# Mutating a nanobody against a bacterial lipid kinase

The target is phosphatidylinositol-4-phosphate 5-kinase from Allomuricauda eckloniae.

Target sequence: MIQKQLKHKTAGEYLTFTNAKGSQMHYVGQVKNGKANGFGVAILSTGSRYVGDWKDNQRNGEGSFYWADGEYYTGHYVNDKRSGKGTYHWPNGEKFVGFWKDDERTGEGAFYGKKGDLVASGVWNHDELVVTNKP

Starting nanobody, numbered sequentially along the chain: QVQLQESGGGLVQAGGSLRLSCAASGSGLRFNPMGWYRQAPGKEREFVAAITFFGSTKYADSVKGRFTISRDNAKNTVYLQMNSLKPEDTAVYYCAVGDIGRGGRVYWGQGTQVTVSS

Predicted starting complex, target first:
């Protein structure tokens, strides 16, 4: 059932490949035509890791990316870039919840401090808050 | 439209100190990391230090223990305290605001010259 489907989704092949930024990836997961395609896990030569959906060796769909310094993103990806709805987390509990395009905050979003307090919200463009929501 | 105004560069003898500052216009970028890069003649621009809106810091190995980055979020200003300066620290220092080290957009200042004489 769900366990079988998860096992089937994660059962797969080991691949190594280099992403567009030159990082070598050690991938375990679903494969199509010799490329990461479907669900899989990769560890990057930088020490970062990704768990989620893939298309043709690129992160694409829902996933989580963990940098070695303890920051992480969970949400949507398109062609290796954060795009769509996603949340960025800092190690102390701060976060940004909102929309992304090409790795930049774009559209509605909000910053929260480590106590869960709203710090700022509004409309973002190219990582800049350009319209501030009012209470 | 982002404007970055650096100040505090100059000539100093080895062992001396300088404090750089960089004020960013456009308060909507204040939630981004801020930092410093440097470029010596004939070399590539290299990372020096960065600080997040929440105060988390990172340093290049070559400056750890000698340089301290800080920021004043109310003034949209980042600072670099440079102590125990060496001739090897001679470079143009650039203020940066944006997705430092993550592949996104970064805005750059015009640079300020730091010259350390022996």
């Amino acid at each position: 059932m769900i366990q079988k489907q998860l096992k089937h989704k994660t059962a797969g092949e080991y691949l190594t490949f280099t992403n567009a930024k030159g990082s070598q990836m050690h991938y375990v997961g679903q494969v199509k035509n010799g490329k990461a395609n479907g669900f899989g896990v990769a560890i990057l030569s930088t020490g970062s890791r990704y768990v989620g959906d893939w298309k043709d060796n690129q992160r694409n769909g829902e996933g989580s990316f963990y940098w070695a310094d303890g920051e992480y993103y969970t949400g949507h990806y398109v062609n290796d870039k954060r795009s769509g709805k996603g949340t960025y987390h800092w190690p102390n509990g701060e976060k940004f919840v909102g929309f992304w395009k090409d790795d930049e905050r774009t559209g509605e979003g909000a910053f929260y401090g480590k106590k869960g307090d709203l710090v700022a919200s509004g409309v973002w463009n190219h990582d800049e808050l350009v319209v501030t929501n009012k209470p | 439209q982002v404007q970055l105004q650096e100040s505090g560069g100059g000539l100093v003898q080895a062992g001396g100190s300088l404090r750089l500052s960089c004020a960013a216009s456009g308060s909507g970028l204040r939630f981004n990391p801020m930092g410093w890069y440097r470029q010596a003649p004939g070399k590539e621009r290299e990372f020096v230090a960065a600080i997040t809106f929440f105060g988390s810091t990172k340093y290049a190995d070559s400056v750890k223990g000698r340089f301290t980055i800080s920021r004043d979020n109310a003034k949209n200003t980042v600072y670099l305290q440079m102590n125990s300066l060496k001739p090897e620290d001679t470079a143009v220092y650039y203020c940066a605001v944006g997705d430092i080290g993550r592949g996104g957009r970064v805005y750059w200042g015009q640079g300020t010259q730091v010259t350390v004489s022996s």

All structures and binding outcomes here are computed predictions, not measurements.

Variant 1. Against the parent sequence, initially the starting nanobody, S56A is predicted to bind worse. S56, in CDR2, has no steady contact with the target, and the alanine variant yields no reliable docked structure. The contacts do not explain why removing this hydroxyl matters.

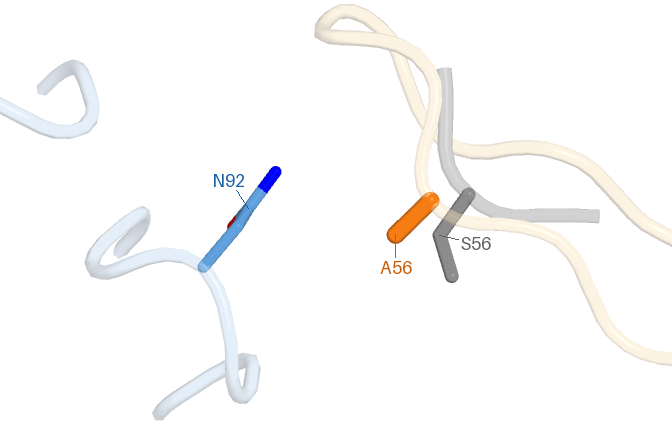
S56A near target N92, with the old side chain gray, the new one orange and target residues blue. Here and below, any dashes link polar atoms that lie close in one sampled model; a bond that most other predictions lack is treated as absent in the text.

Variant 2. With R102S, the binder likely ranks far below the parent sequence. In CDR3, R102 lies against target W67, forms salt bridges with D69 and E71, and hydrogen-bonds to Y88. Serine has neither the reach nor the charge for this acidic, aromatic site, which probably explains why no dependable complex emerges.

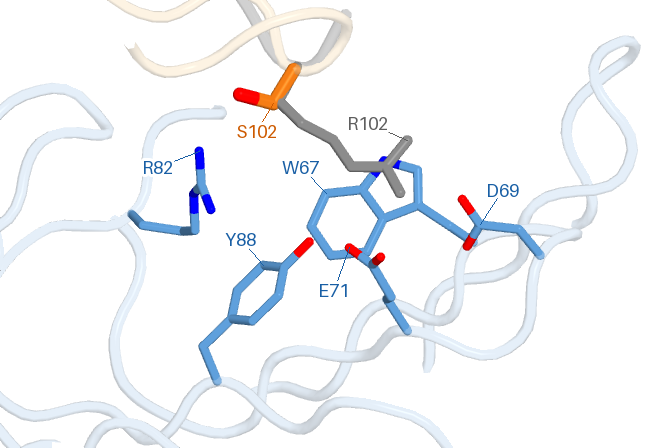
R102S laid onto the parent's pose, with target W67, D69, E71, R82 and Y88.

Variant 3. The predicted effect of R102L is a large loss of binding. Leucine could in principle cover target W67, but it offers nothing to the carboxylates of D69 and E71 or the hydroxyl of Y88. Its placement is uncertain, and hydrophobic bulk seems a poor substitute for arginine.

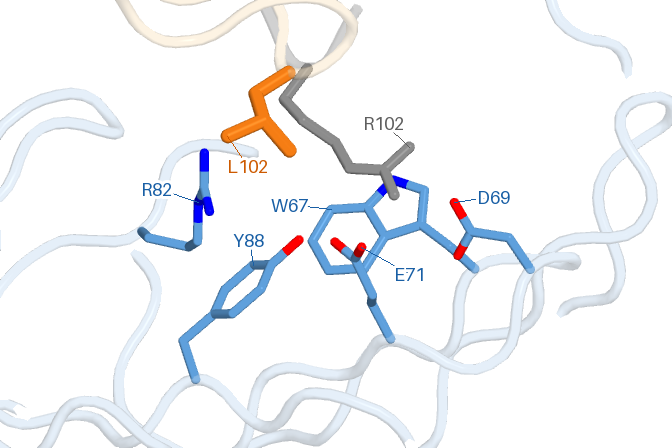
R102L laid onto the parent's pose, with target W67, D69, E71, R82 and Y88.

Variant 4. Carrying G28R, the modelled complex appears about as stable as that of the parent sequence. G28, in CDR1, makes a main-chain hydrogen bond with the backbone of target L129. Arginine keeps it and rests against E128, L129 and V130, while binder S56 gains a hydrogen bond to target N92. The added contacts bring no clear benefit, so G28 stays.

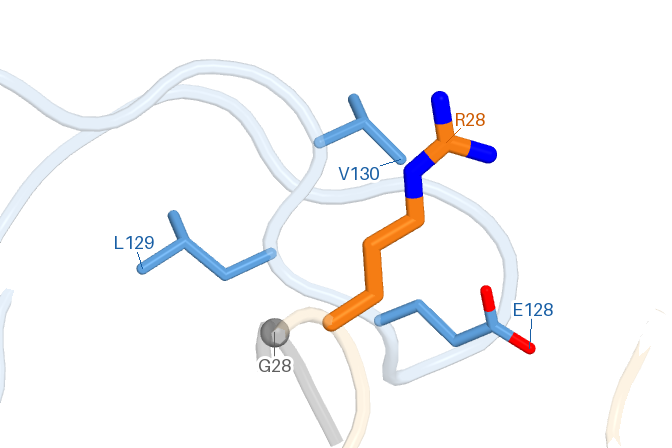
G28R beside target E128, L129 and V130.

Variant 5. Relative to the parent sequence, G103K+R105K is predicted to bind far worse. In CDR3, G103 only grazes target K21, whereas binder R105 forms a salt bridge with E104 and both stacks against and hydrogen-bonds to H126. The variant cannot be docked reliably. K103 may repel target K21, and K105 keeps the charge but lacks arginine's flat guanidinium group; either could be responsible.

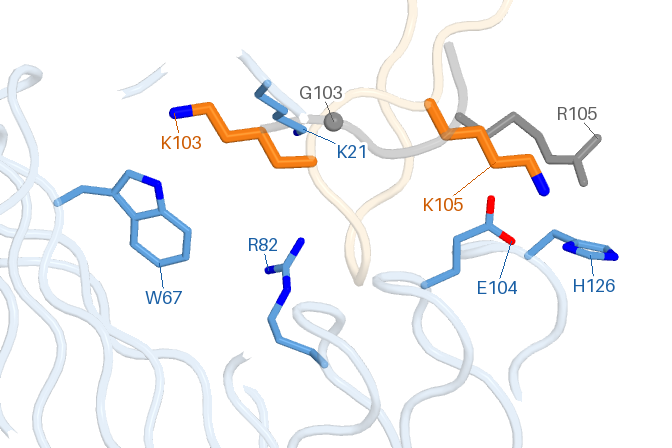
G103K+R105K laid onto the parent's pose, with target K21, W67, R82, E104 and H126.

Variant 6. With R102D, the binder likely falls far below the parent sequence, and its position on the target is unresolved. Aspartate would put a negative charge where arginine pairs with target D69 and E71. Repulsion may contribute, but neutral replacements also fare badly, so losing arginine's interactions is the simpler explanation.

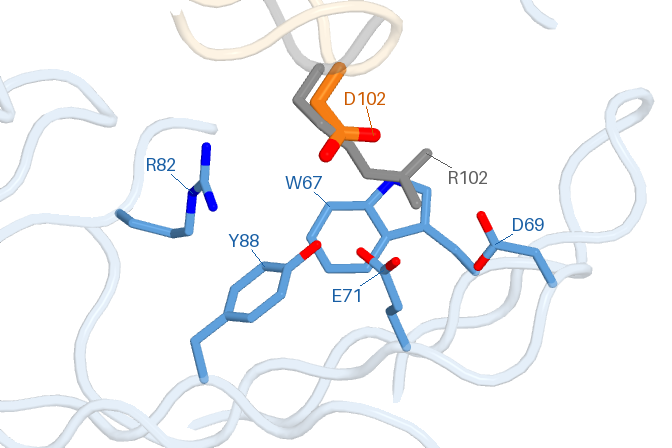
R102D laid onto the parent's pose, with target W67, D69, E71, R82 and Y88.

Variant 7. F31H is expected to reduce binding. F31, in CDR1, sits against a hydrophobic patch formed by target F111, A120, W124 and L129. The histidine variant has no trustworthy pose, perhaps because its smaller, more polar ring covers this surface less well.

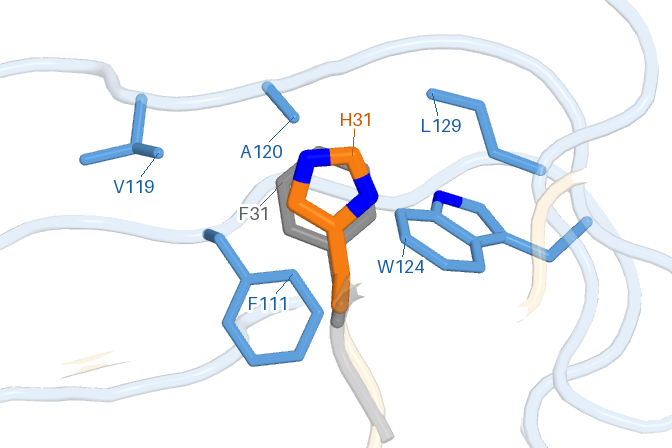
F31H with target F111, V119, A120, W124 and L129.

Variant 8. Carrying F53L+F54R, the predicted complex appears less stable, and its geometry is uncertain. In the parent's CDR2, F53 touches target V119, and F54 lies against W90, E94 and F111. Arginine might pair with E94, but it also brings charge to a largely aromatic surface. The contributions of the two mutations cannot be separated.

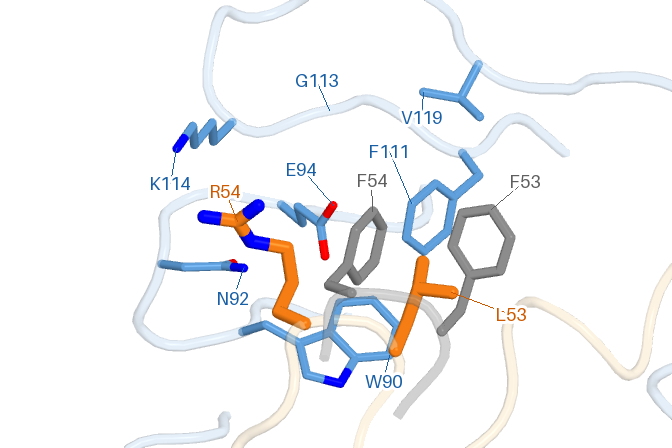
F53L+F54R with target W90, N92, E94, F111 and V119.

Variant 9. Compared with the parent sequence, F31V+R102M is computed to bind far worse, with no reliable pose. Valine shrinks the side chain covering target F111 and W124, while methionine is long but cannot form salt bridges with D69 and E71. Earlier variants suggest that losing R102 could suffice, although neither mutation is isolated here.

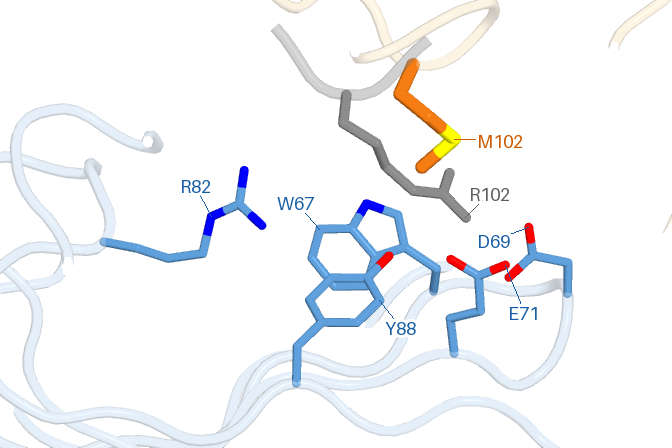
R102M laid onto the parent's pose, with target W67, D69, E71, R82 and Y88.

Variant 10. With R105Y, the binder likely ranks far below the parent sequence and finds no convincing placement. Tyrosine could conceivably stack on target H126, but it cannot replace the salt bridge to E104. Together with variant 5, this suggests that binder position 105 benefits from arginine's combination of charge and shape.

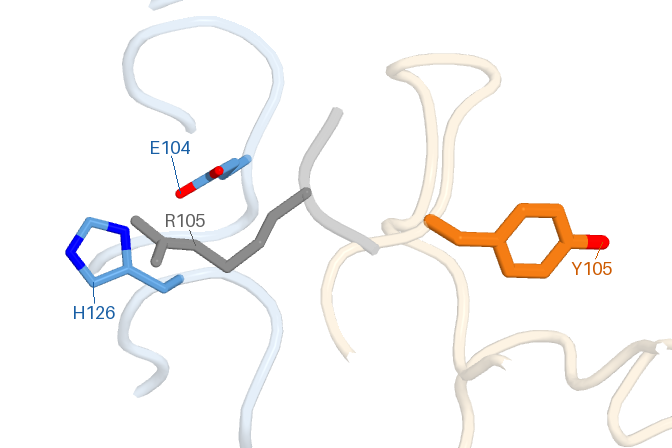
R105Y laid onto the parent's pose, with target E104 and H126.

Variant 11. G28N is predicted to improve binding. Asparagine preserves glycine's backbone hydrogen bond with target L129 and adds contact with E128, although binder R105 loses its hydrogen bond to H126. Arginine also touched E128 without benefit, so the contacts explain the gain only partly; asparagine may suit the loop's conformation better. G28N enters the parent sequence.

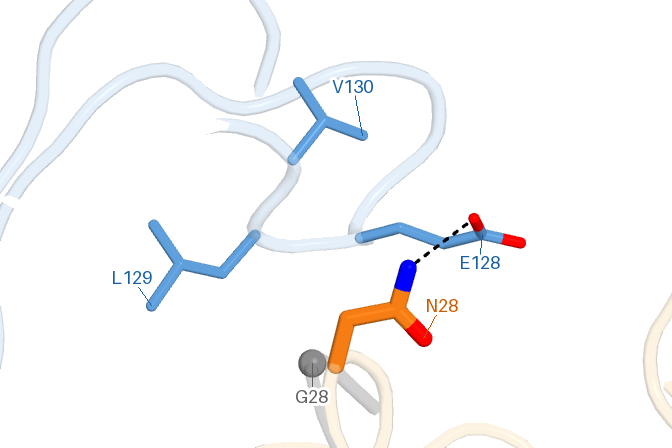
G28N beside target E128, L129 and V130.

Variant 12. Carrying R102L, the modelled complex appears far less stable than that of the new parent sequence. Here R102 retains its contacts with target W67, D69, E71 and Y88, and its backbone hydrogen-bonds to R82. Leucine again gives no dependable pose, so the CDR1 change does not seem to relieve the need for arginine.

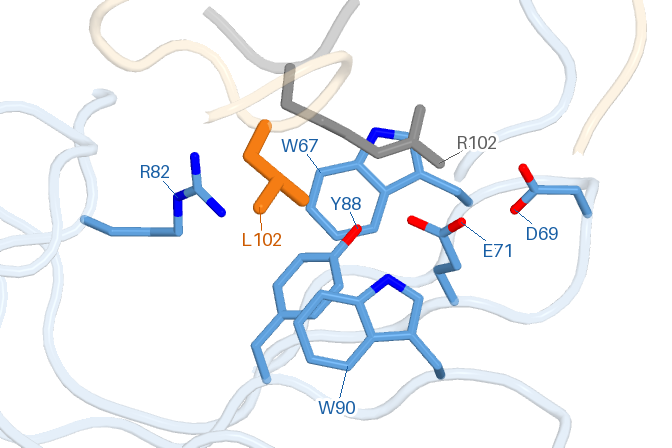
R102L with target W67, D69, E71, R82, Y88 and W90.

Variant 13. Against the parent sequence, F54I is predicted to bind far worse. It replaces the flat ring lying on target W90, E94 and F111 with a shorter, branched side chain, and the docking becomes unreliable. In this background, with F31 and F53 present, isoleucine may leave the aromatic surface poorly covered.

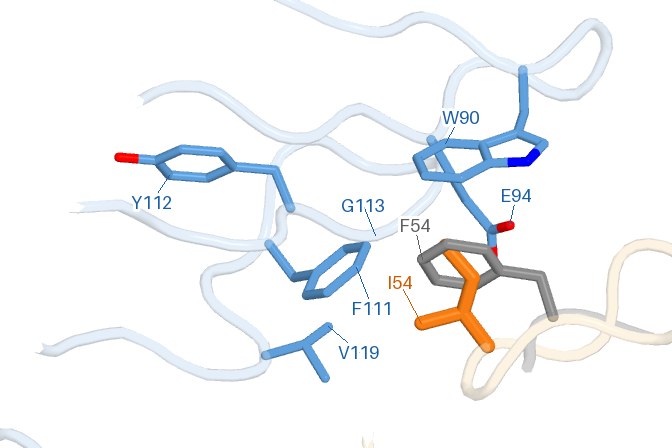
F54I with target W90, E94, F111, Y112, G113 and V119.

Variant 14. With F31Y+F53V, the binder likely ranks above the parent sequence. Y31 keeps phenylalanine's contacts with target F111, A120, W124 and L129, and its backbone hydrogen-bonds to target R105. Position 53 trades contact with V119 for W90 and F111. Binder N32 also gains a hydrogen bond to target E128, which binder L29 no longer touches. The loops seem to settle differently, but neither mutation can take sole credit. Both are carried forward.

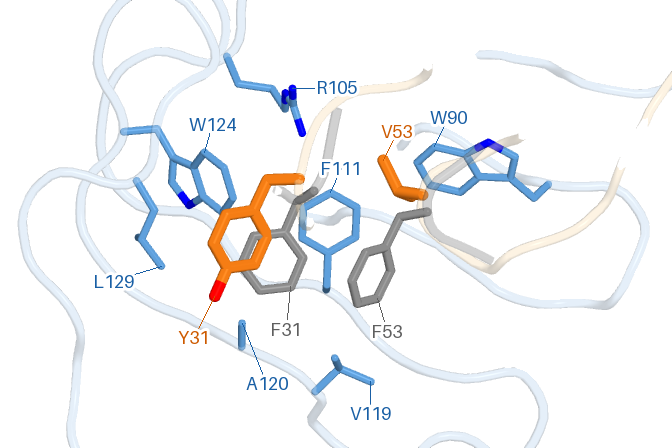
F31Y+F53V with target W90, R105, F111, V119, A120, W124 and L129.

Variant 15. The predicted effect of F54I on this parent sequence is a large gain in binding. Isoleucine keeps contact with target W90 and E94, leaves F111, and reaches the loop residues P91 and N92. Binder R30 now forms a salt bridge with target E94 and lies against F111. Binder R105 regains its hydrogen bond to H126, while Y31 loses contact with A120.

The mutation is the same as in variant 13, but Y31 and V53 are now present. Plausibly, with V53 already covering W90 and F111, the ring at position 54 is dispensable, and removing it admits R30. F54I joins the parent sequence.

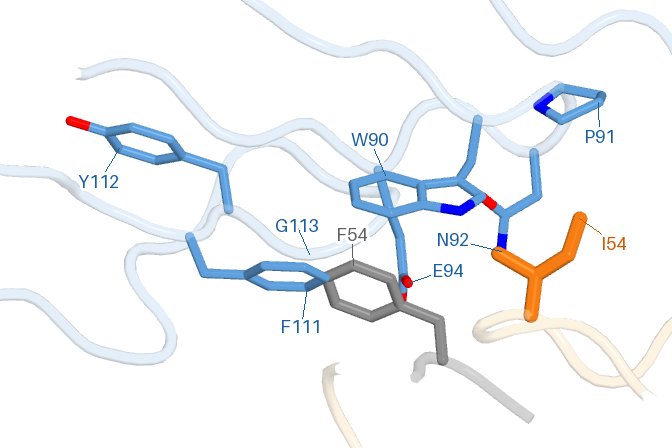
F54I with target W90, P91, N92, E94, F111, Y112 and G113.

Variant 16. Carrying N28G, the predicted complex appears less stable than that of the parent sequence. The backbone of N28 now hydrogen-bonds to target E128, whereas glycine merely brushes W124, E128 and L129. Binder S27 and N32 lose their hydrogen bonds to E128, and R30 leaves F111. A new bond from S27 to the L129 backbone and renewed contact of Y31 with A120 apparently do not compensate. Asparagine may help organize CDR1, and it stays.

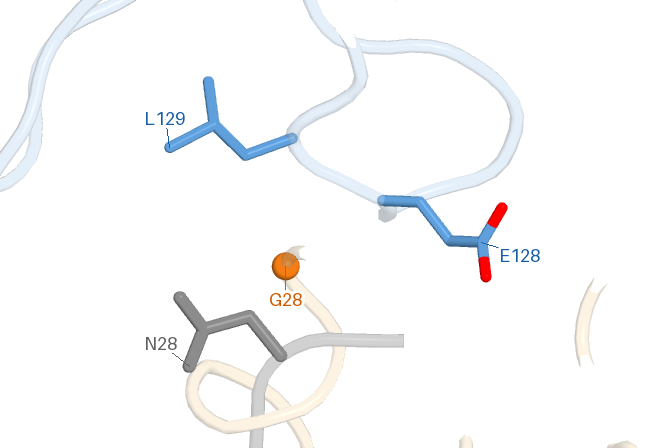
N28G with target E128 and L129, the old binder laid onto the new pose.

Variant 17. Relative to the parent sequence, I100L is predicted to bind about equally well. Neither isomer makes steady contact with the target from this CDR3 position, which fits the neutral result. Binder R105 loses its hydrogen bond to target H126 without evident cost. I100 is retained.

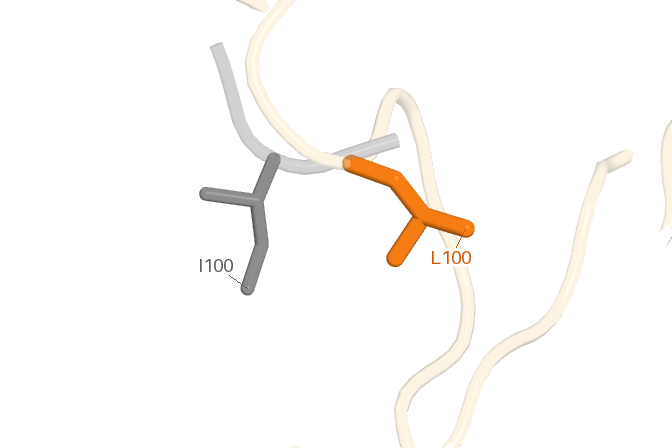
I100L, with no target residue close enough to be drawn.

The best design is variant 15, carrying G28N+F31Y+F53V+F54I. It is predicted to bind far better than the starting nanobody, and its interface is modelled with confidence.

Final sequence: QVQLQESGGGLVQAGGSLRLSCAASGSNLRYNPMGWYRQAPGKEREFVAAITVIGSTKYADSVKGRFTISRDNAKNTVYLQMNSLKPEDTAVYYCAVGDIGRGGRVYWGQGTQVTVSS

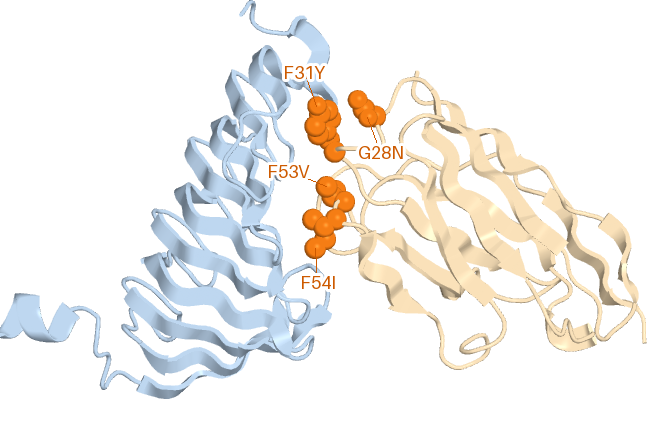
The final complex, with the target pale blue, the binder pale orange and the mutated side chains as orange spheres.

Against this target, the predictions favor arginine at binder positions 102 and 105. R102 serves target W67, D69, E71 and Y88, while binder R105 engages E104 and H126. Every variant replacing either is predicted to bind far worse, so neutral or acidic substitutions are best avoided, and even lysine at 105 is suspect.

In CDR1, the predictions favor a large aromatic residue at 31, against target F111 and W124, over histidine. They prefer asparagine to glycine at 28, where it joins S27 and N32 in hydrogen bonding to target E128. Binder R30 supplies a positive partner for target E94.

In CDR2, they favor keeping S56 and placing compact, branched hydrophobic residues at 53 and 54, against target W90 and its neighbors. That preference is conditional: isoleucine at 54 is favored alongside Y31 and V53, and should be avoided while both positions remain phenylalanine.